Student: How does a binder grip a surface that mixes charges, small polar groups and a few greasy side chains? That is the problem posed by this site on a winged helix-turn-helix transcriptional regulator from a Candidatus Helarchaeota archaeon.

The target is: MEELIDPIVLFLKVLADSTRLKIIELLKNTEMTANDIELKLNKSQSTTSQQLSKLIAADILQVRREGVKKFYSIKHPEIFTVLSSVNSYISSRDKEKIEDIASKDIIDTLH

The starting 90-residue minibinder is: EEELLRDARSDLANFYSLLDKYLADPDDEDAEDDLFAHAKFIIGDVEWYGELIEKMPGFSEPVYEAIYSAISAGPLIEEVIAFIEERRAQ

Predicted structure:
Amino acid sequence: MEELIDPIVLFLKVLADSTRLKIIELLKNTEMTANDIELKLNKSQSTTSQQLSKLIAADILQVRREGVKKFYSIKHPEIFTVLSSVNSYISSRDKEKIEDIASKDIIDTLH
Amino acid sequence: EEELLRDARSDLANFYSLLDKYLADPDDEDAEDDLFAHAKFIIGDVEWYGELIEKMPGFSEPVYEAIYSAISAGPLIEEVIAFIEERRAQ
Repeated sequence: MEELIDPIVLFLKVLADSTRLKIIELLKNTEMTANDIELKLNKSQSTTSQQLSKLIAADILQVRREGVKKFYSIKHPEIFTVLSSVNSYISSRDKEKIEDIASKDIIDTLH
Repeated sequence: EEELLRDARSDLANFYSLLDKYLADPDDEDAEDDLFAHAKFIIGDVEWYGELIEKMPGFSEPVYEAIYSAISAGPLIEEVIAFIEERRAQ
């Protein structure tokens, strides 16, 4: 349990960037070259390369080298389960204000 | 071929930029992490460039120059990786 805290912190730090999250979403079910990613993000080569390096180091992305080109892809699709869980948590938290009004229907159904 | 030239030049330029940043403040954990991640990333490229030279003749002179420059930096990149690994083990 305690041994997992530091790896969790390091992993969460990698995900705490909007550009890196966009890269992960761009690569869902596909692969791209760094140039393709640059164009989609409208970011510089230096910025894109540095973000890709961090995602590779964290084992979120992988690289396949074919001929003279490199193709980036998701290494472990489970990353999307992680991101979906985060989105679900945020959504549930935000719904608490809205459900104060509508919770009566749920209570009536249970009774 | 243009992408290979860009990749080889970018690998070195980013490495030296991150190295300079790290050397300016070696206690900056973010600078160390960035340098380490990039160095580990490009050492795979350096190995790939060596394979490309062996297997694929006919690159233009600028491409050969960029690839050889990256390969020549390999020992320094490996020293940086080893230095940071040793530091983290302490």

Tutor: It approaches mainly with its first two helices. All structures and outcomes here are computed predictions, untested by experiment. Each candidate is compared with its parent, the best design so far.

Student: Is R6V/D34K likely to strengthen binding?

Tutor: No, it is predicted to weaken it. In the parent, Arg6 hydrogen-bonds to target Asn35 and Gln45 and pairs with target Glu38, while binder Asp34 pairs with target Lys54. The candidate has no reliable pose, plausibly because neither salt bridge can form.

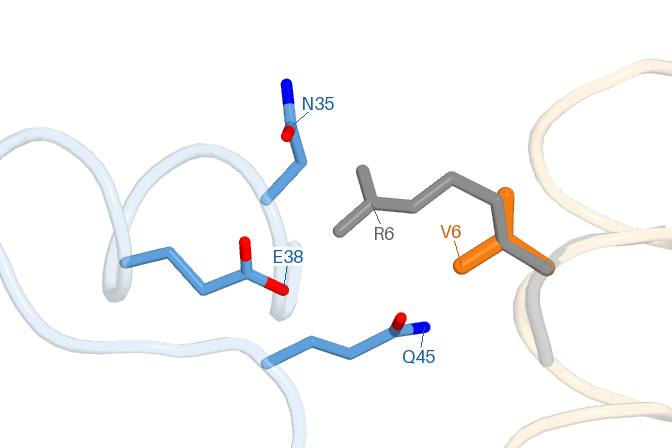
R6V laid onto the parent's pose, with the old side chain gray, the new one orange, and target Asn35, Glu38 and Gln45 blue. Here and below, any dashes link polar atoms that lie close in one sampled model; a bond that most other predictions lack is treated as absent in the text.

Student: Which better describes S10E, stronger or weaker than the parent?

Tutor: Neither; predicted binding is about equal. Binder Ser10 rests against target Gln45. Glutamate adds hydrogen bonds to target Gln45 and the Ser46 backbone, but binder Arg6 loses its bond to Gln45, perhaps cancelling the gain. The parent stays.

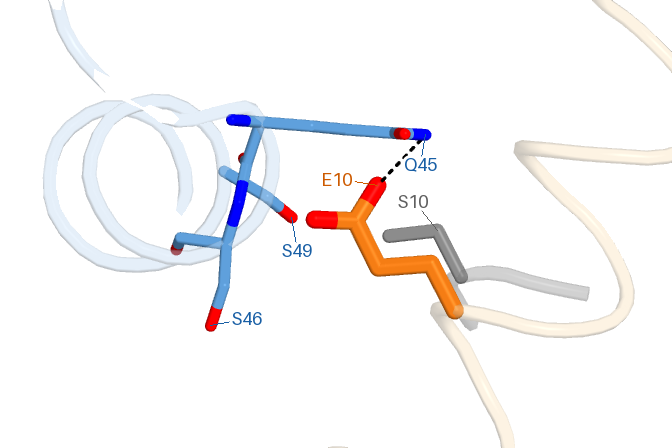
S10E beside target Gln45, Ser46 and Ser49.

Student: Is V46E a stronger or weaker binder than the parent?

Tutor: Stronger, by prediction, and it becomes the parent. Neither side chain steadily touches the target, so the effect looks indirect. Elsewhere, binder Phe41 reaches target Leu52, and binder Ser10 and the Gly44 backbone gain hydrogen bonds to target Gln45 and Arg65, respectively.

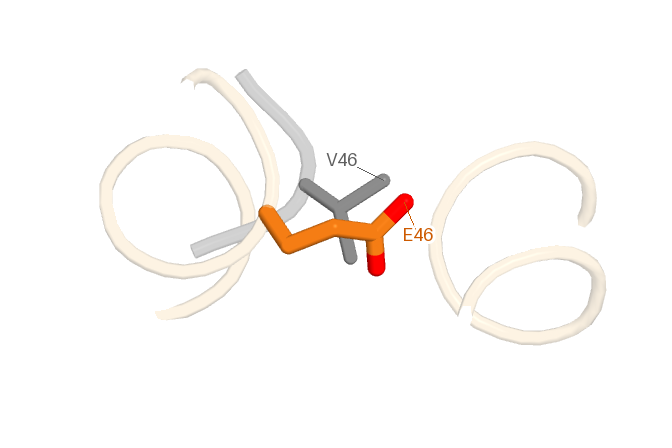
V46E, with no target residue close enough to draw.

Student: If we swap in N14D, does the binder hold on any differently?

Tutor: Yes, its predicted hold is far weaker, with no dependable pose. Binder Asn14 sits against target Ser46 and hydrogen-bonds to it. Aspartate has a similar shape but brings a charge and lacks the amide's donor, which suggests this spot prefers a neutral amide.

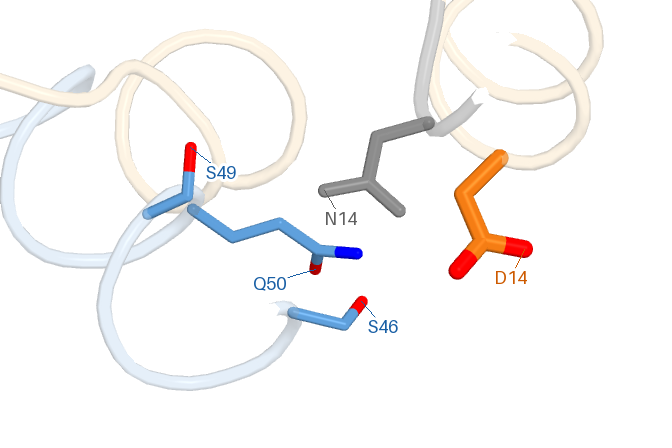
N14D laid onto the parent's pose, near target Ser46, Ser49 and Gln50.

Student: Does L4V/F41M make a better or a worse binder?

Tutor: A far worse one in the model, which cannot place it confidently. Binder Leu4 touches target Val68, and binder Phe41 nestles among target Leu52, Ser53, Ile56 and Tyr72. Flexible methionine may fill that patch less well than a ring, though the shorter valine could also matter.

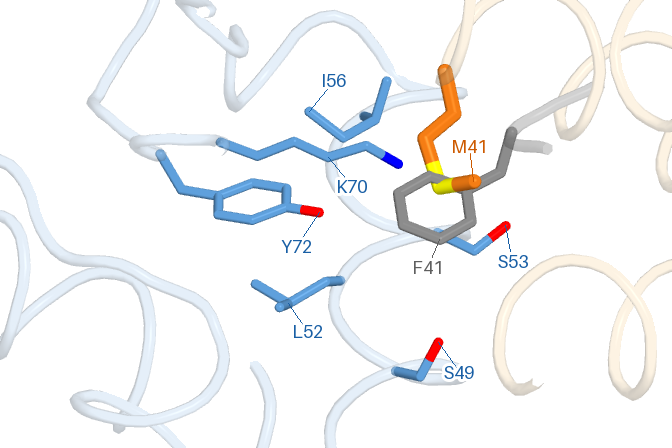
F41M among target Ser49, Leu52, Ser53, Ile56, Lys70 and Tyr72.

Student: Is E1Q/D34R likely to strengthen binding?

Tutor: No, predicted binding falls sharply, and no clear pose emerges. Binder Glu1 only grazes target Val68, so the likelier cause is losing Asp34's salt bridge to target Lys54. Arginine, like lysine earlier, would set one positive charge against another.

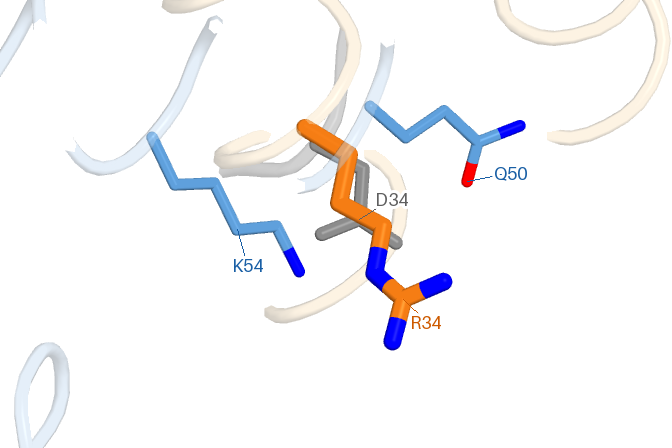
D34R laid onto the parent's pose, near target Gln50 and Lys54.

Student: Which describes F41Y/G44Y, a stronger binder or a weaker one?

Tutor: A much weaker one, as modelled, with an uncertain pose. Binder Phe41 acquires a hydroxyl in a largely nonpolar patch, and binder Gly44, whose backbone bonds to target Arg65, acquires a bulky ring. Either could spoil the close fit.

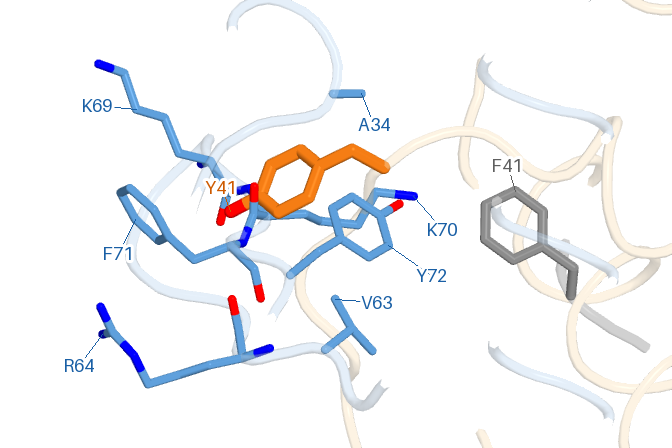
F41Y laid onto the parent's pose, with target Ala34, Val63, Arg64, Lys69, Lys70, Phe71 and Tyr72.

Student: Is H38F/M56D stronger or weaker than the parent?

Tutor: Far stronger, by prediction, and it is the new parent. Binder His38 merely brushes target Ser49 and Ser53, whereas phenylalanine lies against both and against Gln50, which binder Leu18 now also reaches. Binder Met56 touches target Gly67 and Val68; aspartate makes no lasting contact. Fuller packing by the nonpolar ring is a plausible cause, but neither change is tried alone.

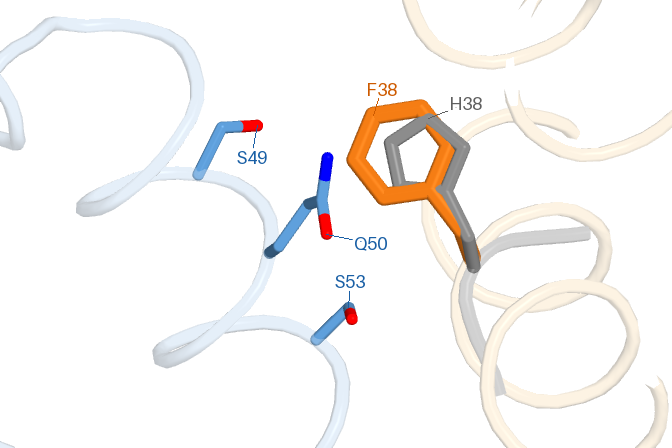
H38F beside target Ser49, Gln50 and Ser53.

Student: With G44A/P62A/G74R, does the binder hold on any differently?

Tutor: Yes, it is expected to hold better, and all three changes carry forward. Binder Ala44 keeps glycine's backbone bond to target Arg65, and binder positions 62 and 74 make no steady contact before or after. Contacts leave the gain unexplained, though replacing glycine and proline may steady the helices.

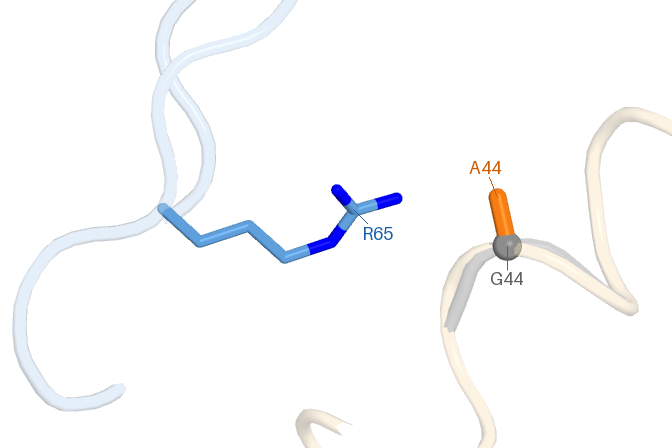
G44A beside target Arg65.

Student: Could you assess whether N14H makes the binder better or worse?

Tutor: Far worse, the prediction says, with no trustworthy pose. In this parent, Asn14 hydrogen-bonds to target Gln45 and Ser46. Histidine's larger ring probably cannot match that geometry, so size seems to matter here as well as charge.

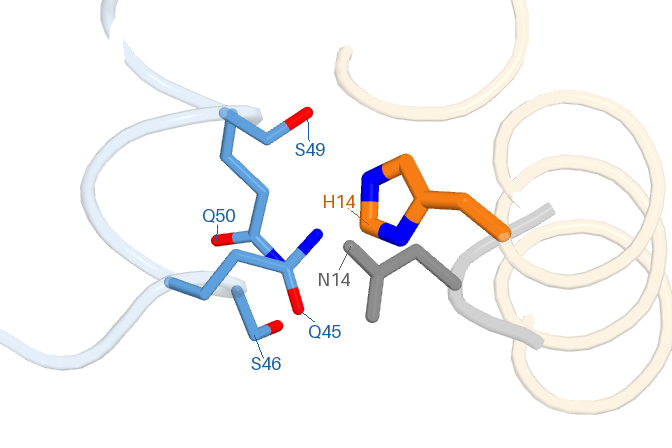
N14H near target Gln45, Ser46, Ser49 and Gln50.

Student: Is D11N/F38S/F59I likely to strengthen binding?

Tutor: No, it is predicted to weaken it greatly. Binder Asp11 bonds to target Gln45 and Ser49, while asparagine keeps only Ser49. Serine gives up binder Phe38's packing against target Ser49 and Gln50, and isoleucine loses binder Phe59's contact with target Val68. Each loss may contribute.

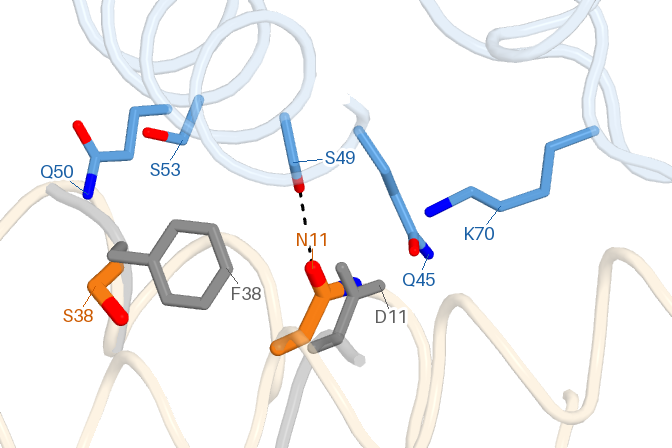
D11N/F38S with target Gln45, Ser49, Gln50, Ser53 and Lys70.

Student: Which better describes R6F/D45Q, stronger or weaker?

Tutor: Much weaker, as computed. Phenylalanine leans on target Gln45 but loses binder Arg6's links to target Asn35 and Glu38. Binder Asp45 forms salt bridges with target Arg65 and Lys70, whereas glutamine offers just a hydrogen bond to Lys70. The missing charge pairs are the likely cost.

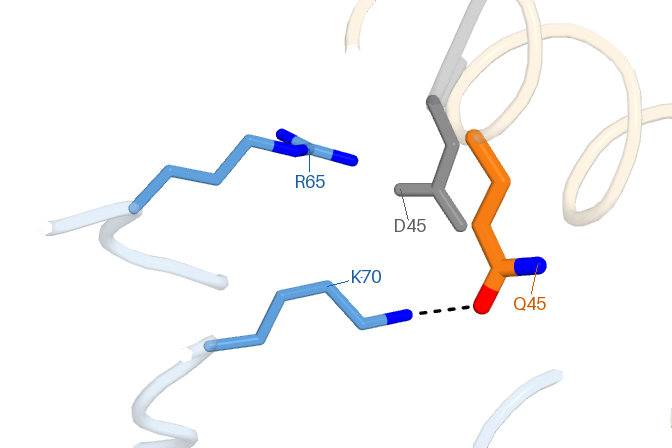
D45Q beside target Arg65 and Lys70.

Student: Is F38W/F59Y a stronger or weaker binder than the parent?

Tutor: Far weaker, in the model. Binder Trp38 touches target Ser49 and Ser53, leaving Gln50, and binder Tyr59 only skims target Val68, where phenylalanine packs. Binder Asp11 and Asn14 also lose bonds to target Ser49 and Ser46, respectively, so the larger rings may shift the first helix.

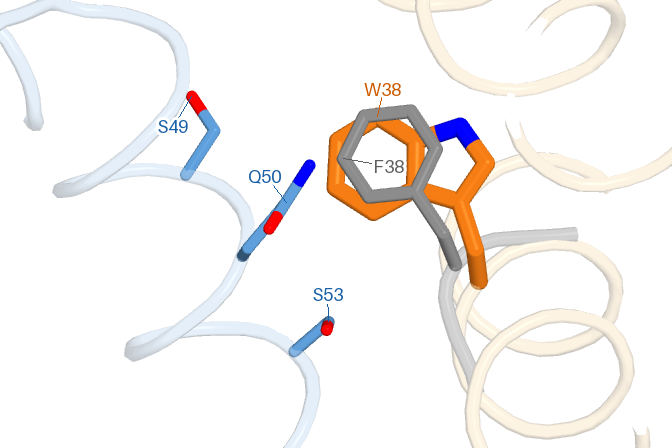
F38W beside target Ser49, Gln50 and Ser53.

Student: If we swap in E3D/W48F, does the grip change?

Tutor: Yes, the predicted grip loosens greatly, leaving no convincing pose. Binder Glu3 bonds to target Asn35. Binder Trp48 lies against target Arg65, Val68, Lys69 and Lys70 and hydrogen-bonds to the Gly67 backbone. Phenylalanine lacks tryptophan's NH donor and aspartate has less reach than glutamate, so either may be responsible.

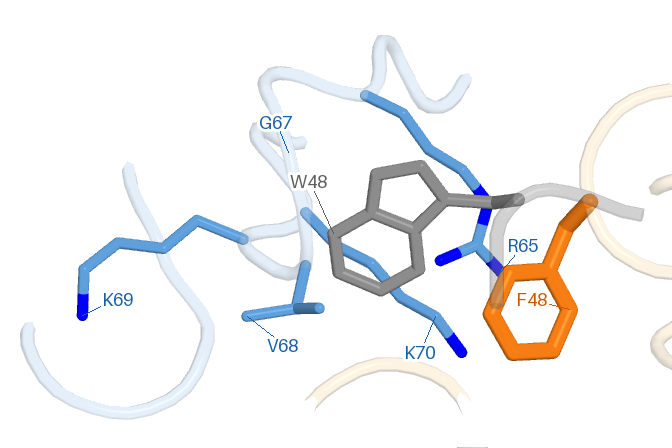
W48F among target Arg65, Gly67, Val68, Lys69 and Lys70.

Student: Would L4D/R6N/D45E give a better or a worse binder?

Tutor: A far worse one, by prediction. Binder Asp4 still touches target Val68 and adds Lys69, but binder Asn6 loses arginine's links to target Asn35 and Glu38. Binder Glu45 pairs with target Lys70 and no longer Arg65, suggesting that length matters even when charge is preserved.

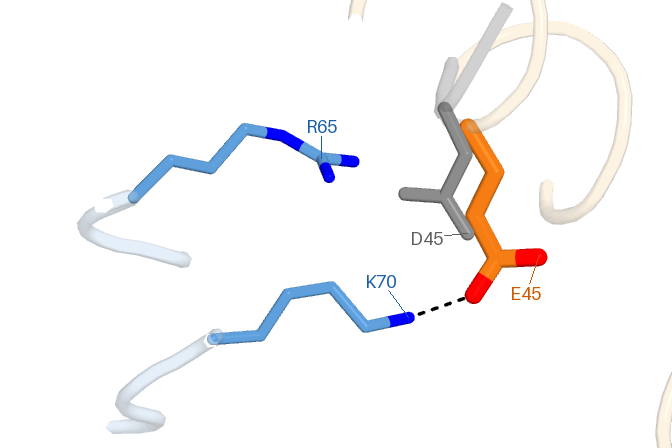
D45E beside target Arg65 and Lys70.

Student: Is F41M/A44V likely to strengthen binding?

Tutor: No, computed binding is far weaker and the pose is unresolved. Binder Phe41 again loses the ring that meets target Leu52, Ser53, Ile56 and Tyr72. Branched valine also suits helices less than alanine and might crowd target Arg65, so the cause remains open.

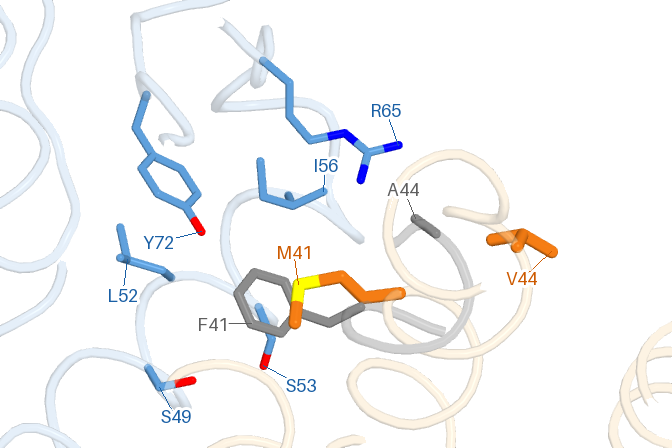
F41M/A44V with target Ser49, Leu52, Ser53, Ile56, Arg65 and Tyr72.

Student: Which design comes out best?

Tutor: The one carrying H38F/G44A/V46E/M56D/P62A/G74R, predicted to bind far better than the start.

Its sequence is: EEELLRDARSDLANFYSLLDKYLADPDDEDAEDDLFAFAKFIIADEEWYGELIEKDPGFSEAVYEAIYSAISARPLIEEVIAFIEERRAQ

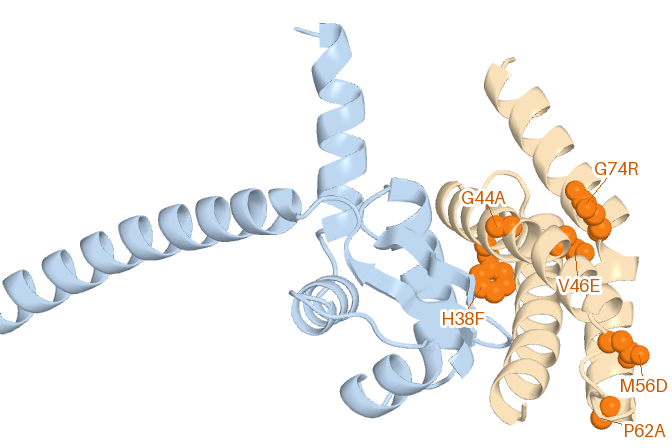
The whole final complex, with the target pale blue, the binder pale orange, and side chains that differ from the start as orange spheres.

Student: What does this target want from a binder?

Tutor: The predictions favor aromatic packing from the second helix: Phe38 against target Ser49 and Gln50, Phe41 in the patch around target Ile56 and Tyr72, and Trp48 along the target's Val68 loop, which binder Leu4 and Phe59 also touch. They favor matched charges too, with Arg6 facing target Glu38, Asp34 facing target Lys54, and Asp45 bridging target Arg65 and Lys70. On the first helix, Asp11 and Asn14 supply hydrogen bonds to the target's polar stretch.

The clearest things to avoid are aspartate and histidine at binder position 14, since each is tried alone. Less certainly, because the changes come in groups, the predictions disfavor a positive charge at binder position 34, bulk at 44, replacing Arg6 or Asp45, and resizing or removing the aromatic rings.